# Nanobody mutations at the surface of a HEPN domain protein

The starting design is a nanobody that sits across a loop and neighboring helices of a HEPN domain-containing protein from Pseudomonadota. All structures and binding effects described here are computed, not measured.

Target sequence: MYEKGRSFVMAGGLVKAYEGHRFVYLHLLCQGLECIGKALLLAHDYGKYEPILRKDFGHDLEVLVAEVDRNAGGPFLSSQSTSELKLLNAYYKRHMLRYGDAGDFNKESLQVCADHLHSDLVNCLTELNEIFATEKGDA

Starting nanobody: QLQLVESGGGLVQAGGSMRLSCAASGSIIGYVMGWHRQAPGKQRELVAAIDDDQIYYDDSVKGRFTISRDNTKNTVYLQMNSLKVEDTAVYYCARRQERSIAFPLYWGQGTQVTVSS

Predicted starting complex, target first:
């Protein structure tokens, strides 16, 4: 689960670096956060969270991050990232990224900023790689 | 070596107020400082947290408790108002690096808060 989440964040970075479609970038970051957040909960307390994830924890990224924060002893994301996430989550949890329906998004939605969220996710990847590499038996 | 020393706990009647303090042996700037509590027979739970950027409260204490800090004294406070018997617990101060996801919490010794009916 972590490796998939990491790959989504890295793919989002590539889409942004090559000036790809901004909406694809935003969606990849949201998918990355979802996978990473769920992996963290399972790593923290597998017995508690494995049944919850089986029951379809949902696509509500704000609920997910609130649970991660509870286990981390406080906020993981910056307030700027949290504000970005609130806007992104309104689209993400409703599956607004339905494929083939290009008219659903206005130009204002394409202006939604994710720069702080992206930076926070990238900055934690080094720490996460060490955590999940150790659990896989890597040195 | 980091030391966290809690003070201010004791006995208080329901509806009363109490202020906890946590003195850190080093800077609290760049860290998430938190208050956790553990009632008898229950798991330790996060009550409130503060960093350079934002404040968090558990829903059970929102509107009744206020976390604050004094960076010059490296001290974090928890003002507890409208106390309930259910708030009875050992209260622990904790520190974590900001934006750290490894969750390495450093703990104080704890201070007992007892709310009598």
């Amino acid at each position: 689960m972590y490796e998939k989440g990491r790959s989504f964040v890295m793919a989002g970075g590539l889409v942004k670096a090559y000036e790809g479609h901004r909406f694809v970038y935003l969606h990849l970051l949201c998918q990355g956060l979802e996978c990473i957040g769920k992996a963290l909960l399972l790593a923290h307390d597998y017995g508690k969270y494995e049944p919850i994830l089986r029951k379809d924890f949902g696509h509500d990224l704000e609920v997910l991050v609130a649970e991660v924060d509870r286990n981390a002893g406080g906020p993981f994301l910056s307030s700027q990232s949290t504000s970005e996430l609130k806007l992104l989550n309104a689209y993400y949890k409703r599956h607004m990224l339905r494929y083939g329906d290009a008219g659903d998004f206005n130009k204002e939605s394409l202006q939604v900023c994710a720069d702080h969220l992206h930076s926070d996710l990238v900055n934690c990847l080094t720490e996460l790689n060490e955590i999940f590499a150790t659990e896989k038996g890597d040195a | 070596q980091l030391q966290l020393v809690e003070s201010g706990g004791g006995l208080v009647q329901a509806g009363g107020s109490m202020r906890l303090s946590c003195a850190a042996s080093g800077s609290i700037i760049g860290y998430v400082m938190g208050w956790h509590r553990q009632a008898p027979g229950k798991q330790r739970e996060l009550v409130a947290a503060i960093d350079d950027d934002q404040i968090y409260y558990d829903d059970s204490v929102k509107g009744r408790f206020t976390i604050s800090r004094d960076n010059t004294k490296n001290t974090v406070y928890l003002q507890m108002n409208s106390l309930k018997v259910e708030d009875t617990a050992v209260y622990y101060c904790a520190r974590r690096q900001e934006r750290s996801i490894a969750f390495p919490l450093y703990w104080g010794q704890g201070t007992q808060v007892t709310v009598s009916s």

Numbering runs sequentially along each chain, without an antibody scheme. From CDR2, D53, Q54 and Y56 meet target R70, P75, L77 and S79, while framework L46 rests against target R70 and G73. In CDR3, R96 hydrogen bonds to the target backbone, and residues 100 to 103 reach target L40, A72, F76, E127 and L128. Each variant is built from and compared with the baseline, the best design so far.

## R96->I and I101->E

R96 hydrogen bonds to the backbone of target A72, G74 and P75, while I101 lies against target L40, F76, E127 and L128. With both mutations, predicted binding is much weaker. No reliable pose emerges. Lost hydrogen bonds and a charge in a largely nonpolar patch could both contribute.

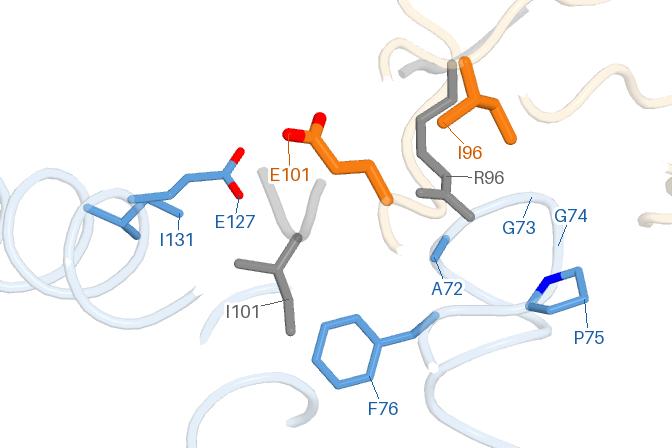
R96->I and I101->E on the baseline pose, with old side chains gray, new ones orange, and target residues including A72, P75, F76 and E127 blue. Only one of the repeated predictions is pictured each time, with dashes for its possible hydrogen bonds; only those that persist from model to model count as bonds in the text.

## R96->F and R99->W

This variant puts aromatics in place of the backbone-binding R96 and of R99, which only grazes target F76, S78, D120, C124 and E127. The calculation strongly disfavors it and cannot place the nanobody confidently. Phenylalanine cannot supply arginine's hydrogen bonds, a plausible cause, although tryptophan's bulk may also matter.

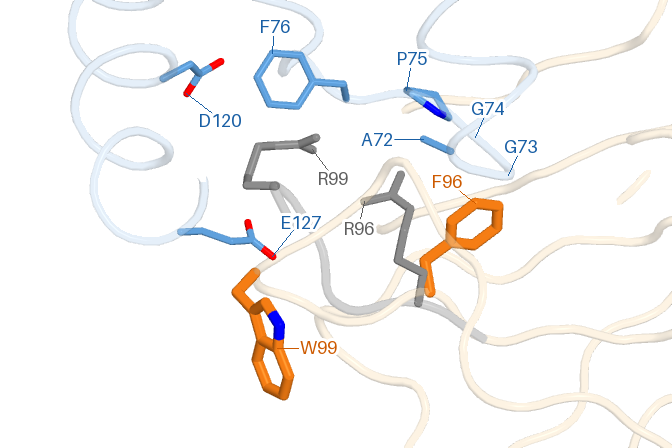
R96->F and R99->W on the baseline pose, near target A72, P75, D120 and E127.

## Y56->W and I101->V

Y56 hydrogen bonds to target R70 and leans on P75; I101 occupies the patch around target F76. The pair is predicted to boost binding and becomes the baseline.

W56 lies against target R70 and P75. V101 contacts target F76, C124, E127 and L128, keeping the backbone hydrogen bond to E127. Either the broader ring or the shorter branched side chain may fit better.

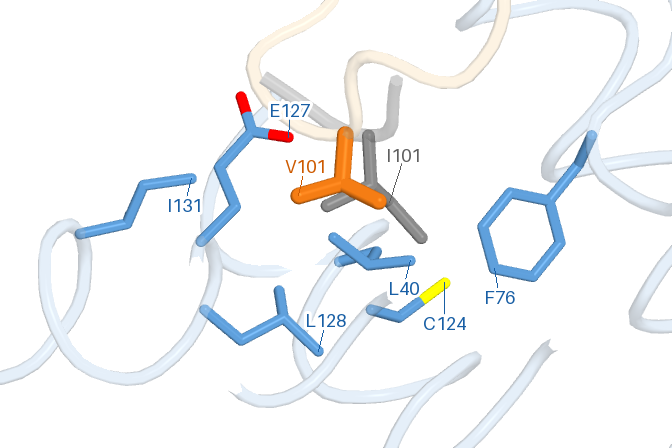
I101->V among target L40, F76, C124, E127 and L128.

## F103->A

In CDR3, F103 touches target L40 and A72. When it is trimmed to alanine, the modelled interface improves, and the mutation is carried forward.

A103 only brushes target E127, while binder D53 picks up packing against target S79. Removing the ring may let the nanobody settle better: a side chain can make contacts without helping.

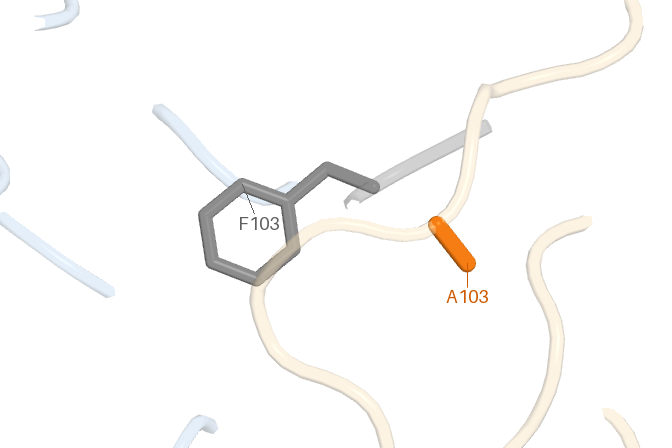
F103->A, with the previous binder laid onto the new pose.

## W56->Y and V101->H

W56 now hydrogen bonds to target D69 and touches R70 and P75, while V101 sits against target L40, F76 and L128. These mutations make predicted binding far weaker, leaving no dependable pose. Since the starting design accommodates tyrosine, suspicion falls on the larger, polar histidine in the nonpolar patch.

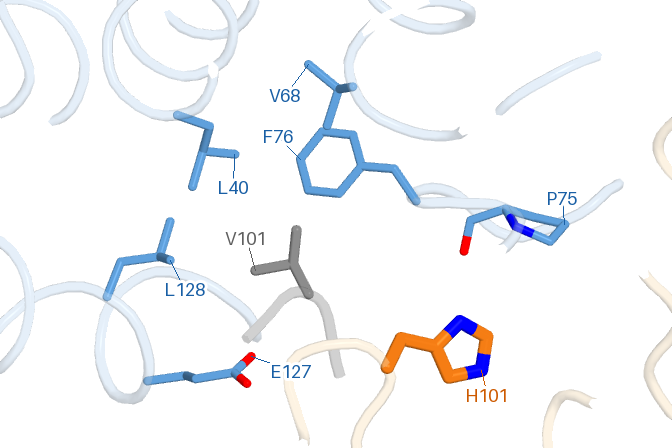
V101->H on the baseline pose, near target L40, V68, F76 and L128.

## V32->S and A102->Y

V32 in CDR1 skims target G73, G74 and P75. A102 touches target E127 and bonds to it through its own backbone. The modelled interface deteriorates sharply, and placement becomes uncertain. Tyrosine may crowd the target helix, or serine may remove useful nonpolar support beside the loop.

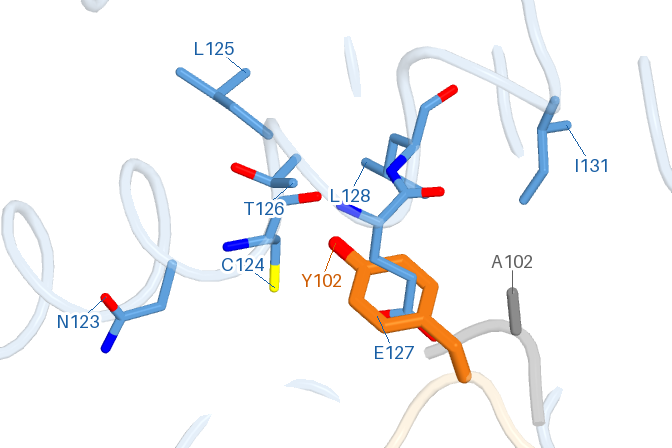
A102->Y on the baseline pose, beside target C124, E127 and I131.

## R96->I

Here R96, which hydrogen bonds to the backbone of target A72 and P75, changes alone. Isoleucine is strongly disfavored by the calculation, with no credible pose. Backbone carbonyls where a helix gives way to a loop can accept hydrogen bonds, and a short hydrocarbon probably leaves them unsatisfied.

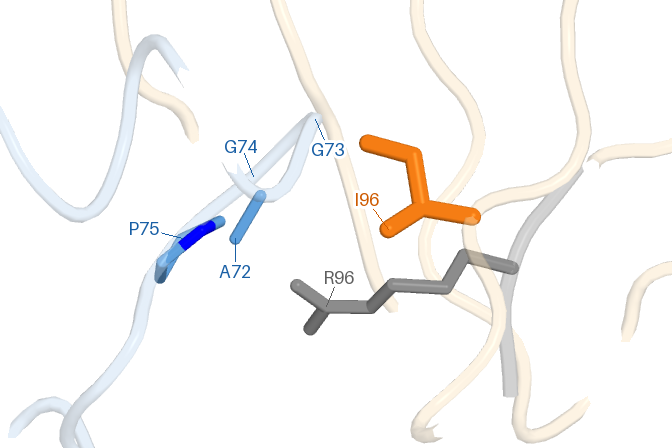
R96->I on the baseline pose, facing target A72 through P75.

## D53->Y and S100->M

D53 hydrogen bonds to the side chain and backbone of target S79, and S100 to target E127. Together the mutations are predicted to diminish binding.

Y53 finds no consistent contact, M100 rests on target E127, and binder V101 loses contact with target L128. The lost hydrogen bonds need not be the cause, since poor accommodation of a larger side chain is also possible.

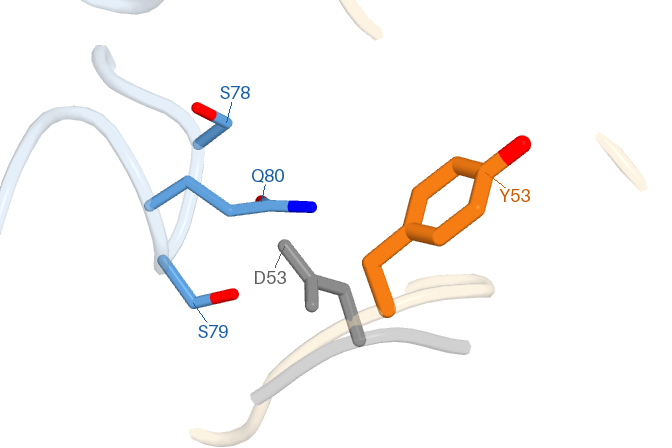
D53->Y beside target S78, S79 and Q80.

## V101->E

V101 nestles against target L40, F76 and L128. With glutamate there, predicted binding is much weaker and no pose is trustworthy. The likely cost is stripping water from a carboxylate among hydrophobic residues, close to the similarly charged target E127.

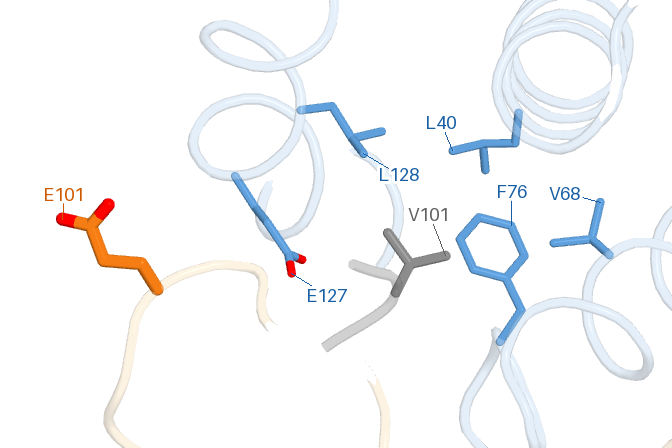
V101->E on the baseline pose, near target L40, F76, E127 and L128.

## D53->L

Leucine replaces the aspartate that hydrogen bonds to target S79. Predicted binding is essentially unchanged, and the baseline keeps D53.

L53 still touches target S79. Elsewhere, binder V32 gains contact with target G74, binder Q54 bonds to target T82, and binder W56 bonds to the backbone of target A66. Either these compensate or the aspartate's hydrogen bonds contribute little.

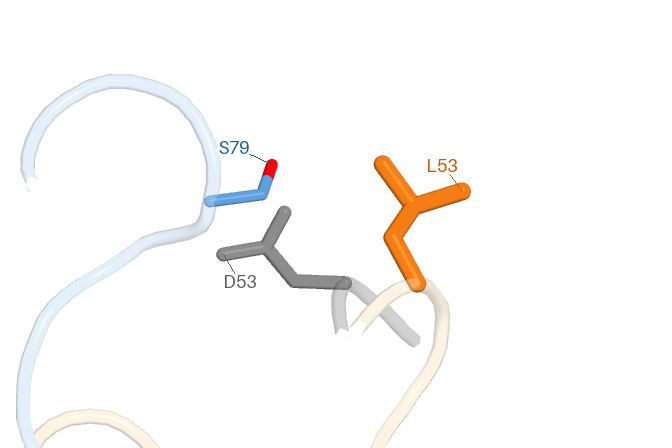
D53->L beside target S79, with the previous binder laid onto the new pose.

## A49->S and R96->T

A49 in CDR2 lies at the fringe of target G73 through P75, and R96 bonds to the backbone of target A72 and P75. This pair is predicted to diminish binding greatly and yields no convincing pose. Threonine is probably too short to reach that backbone; the effect of serine is not isolated.

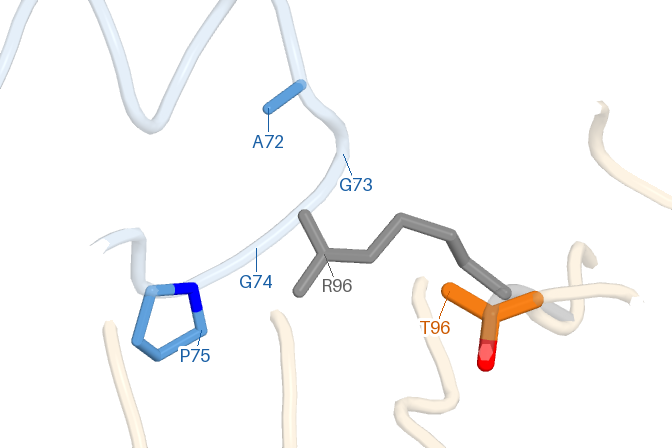
R96->T on the baseline pose, facing target A72 through P75.

## W56->I and S100->R

W56 contacts target D69, R70 and P75, with a hydrogen bond to D69, while S100 bonds to target E127. Predicted binding is stronger, and both mutations enter the baseline.

I56 fits against target D69, G74 and P75, and R100 lies along target E127, although binder V101 loses contact with target L128. A compact side chain may suit the loop, and arginine may complement the glutamate's charge. Neither can be credited alone.

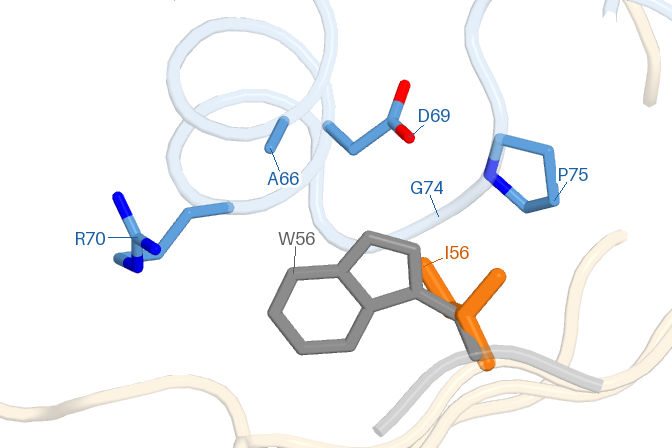
W56->I among target D69, R70, G74 and P75.

## I56->T and R96->E

I56 covers target D69, G74 and P75, while R96 donates hydrogen bonds to the nearby target backbone. The calculation heavily disfavors this variant and settles on no clear pose. Glutamate likely repels the carbonyl oxygens, and threonine offers less nonpolar surface.

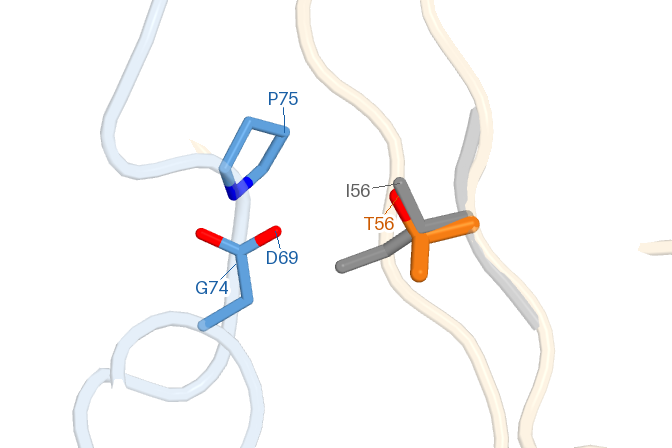
I56->T on the baseline pose, near target D69, G74 and P75.

## I56->Y and R100->N

These mutations replace I56, against target D69, G74 and P75, and R100, against target E127. The modelled interface deteriorates severely, with no reliable placement. The contacts do not explain so large an effect, since the starting design docks with Y56 and an uncharged residue at 100.

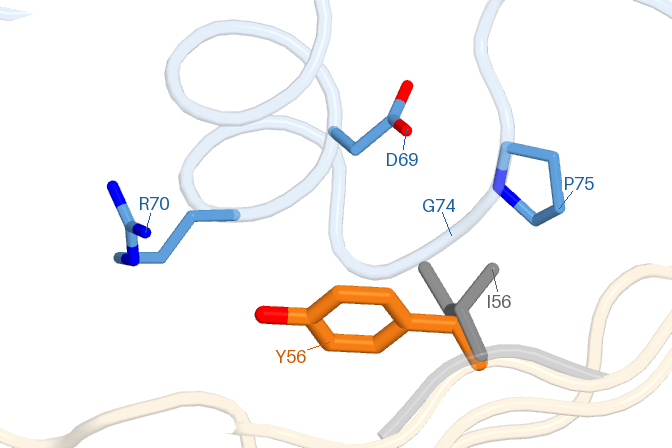
I56->Y on the baseline pose, near target D69, R70, G74 and P75.

## R96->K

Lysine replaces the arginine bonded to the backbone of target A72 and P75. Predicted binding stays about level, so R96 remains.

K96 touches target A72 and keeps that backbone bond. Binder V32 gains contact with target P75, while binder A103 loses its backbone bond to target E127. A long, positively charged donor appears to be what matters at 96.

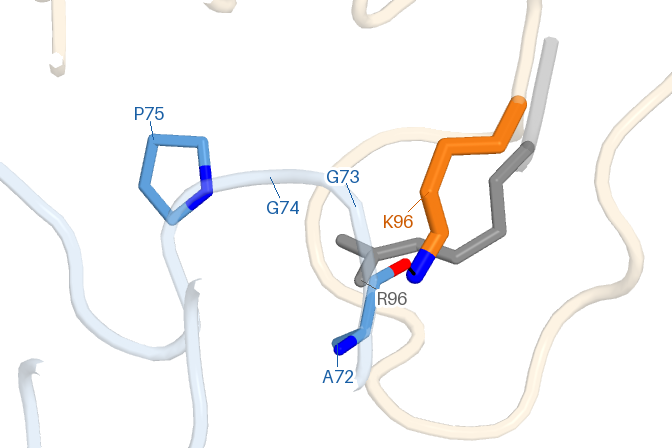
R96->K facing target A72 through P75.

## V32->Y and A102->R

V32 lightly touches target G73 through P75, and the backbone of A102 bonds to target E127. Enlarging both makes predicted binding far weaker, and the pose is unresolved. Crowding at either position is a plausible reason.

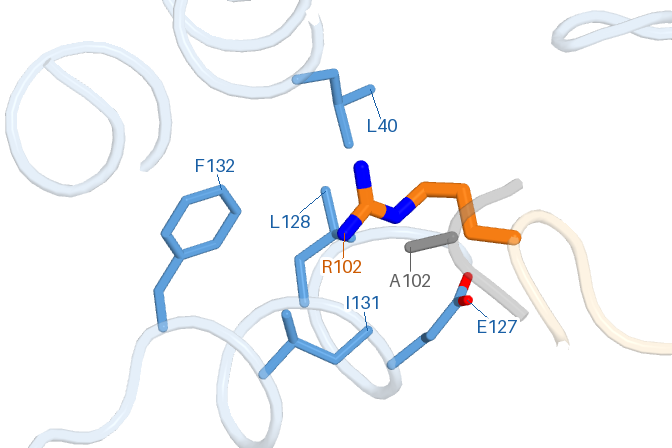
A102->R on the baseline pose, near target L40, E127, I131 and F132.

## I56->L and A102->H

I56 meets target D69, G74 and P75, while A102 holds target E127 through a backbone bond. The variant is disfavored by the calculation.

L56 keeps the same partners. H102 retains the bond and reaches target I131, but binder A103 loses its backbone bond to target E127. Histidine may nudge CDR3 out of position, though leucine's different shape could contribute.

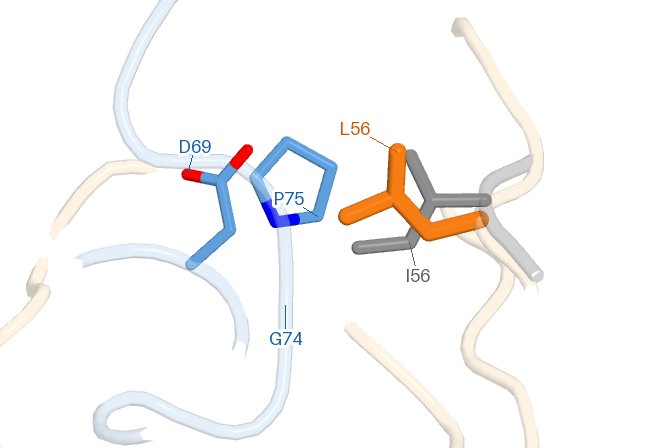
I56->L against target D69, G74 and P75.

## The final design and what the target asks of a binder

The best design carries Y56->I, S100->R, I101->V and F103->A. Its interface is confidently modelled, and predicted binding is much stronger than at the start.

Final nanobody: QLQLVESGGGLVQAGGSMRLSCAASGSIIGYVMGWHRQAPGKQRELVAAIDDDQIIYDDSVKGRFTISRDNTKNTVYLQMNSLKVEDTAVYYCARRQERRVAAPLYWGQGTQVTVSS

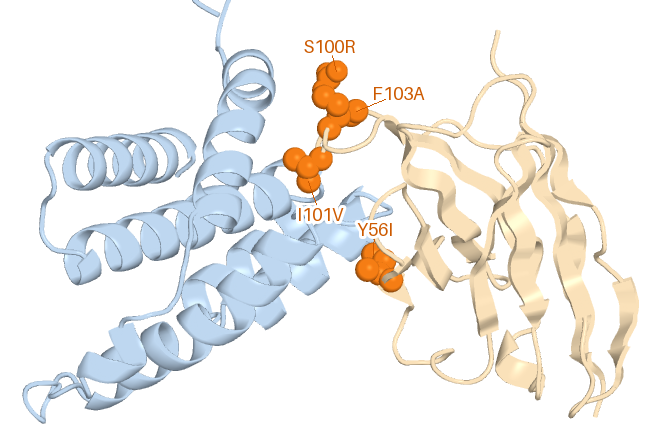
The final complex, with the target pale blue, the nanobody pale orange, and side chains that differ from the start as orange spheres.

The predictions favor two anchors on the binder: arginine or lysine at 96, donating to the target backbone around A72, and a branched hydrophobic residue such as valine at 101, against target L40 and F76. They favor alanine at 103 and probably at 102, where the binder backbone joins that of 101 in bonding to target E127. Isoleucine at 56, over target P75, and arginine at 100, beside target E127, are favored as a pair. Binder position 53 accepts aspartate or leucine.

The clearest things to avoid are a side chain at 96 that lacks a long, positive donor and a negative charge at 101. Bulky residues at 102 also look unfavorable, although that evidence comes only from paired mutations.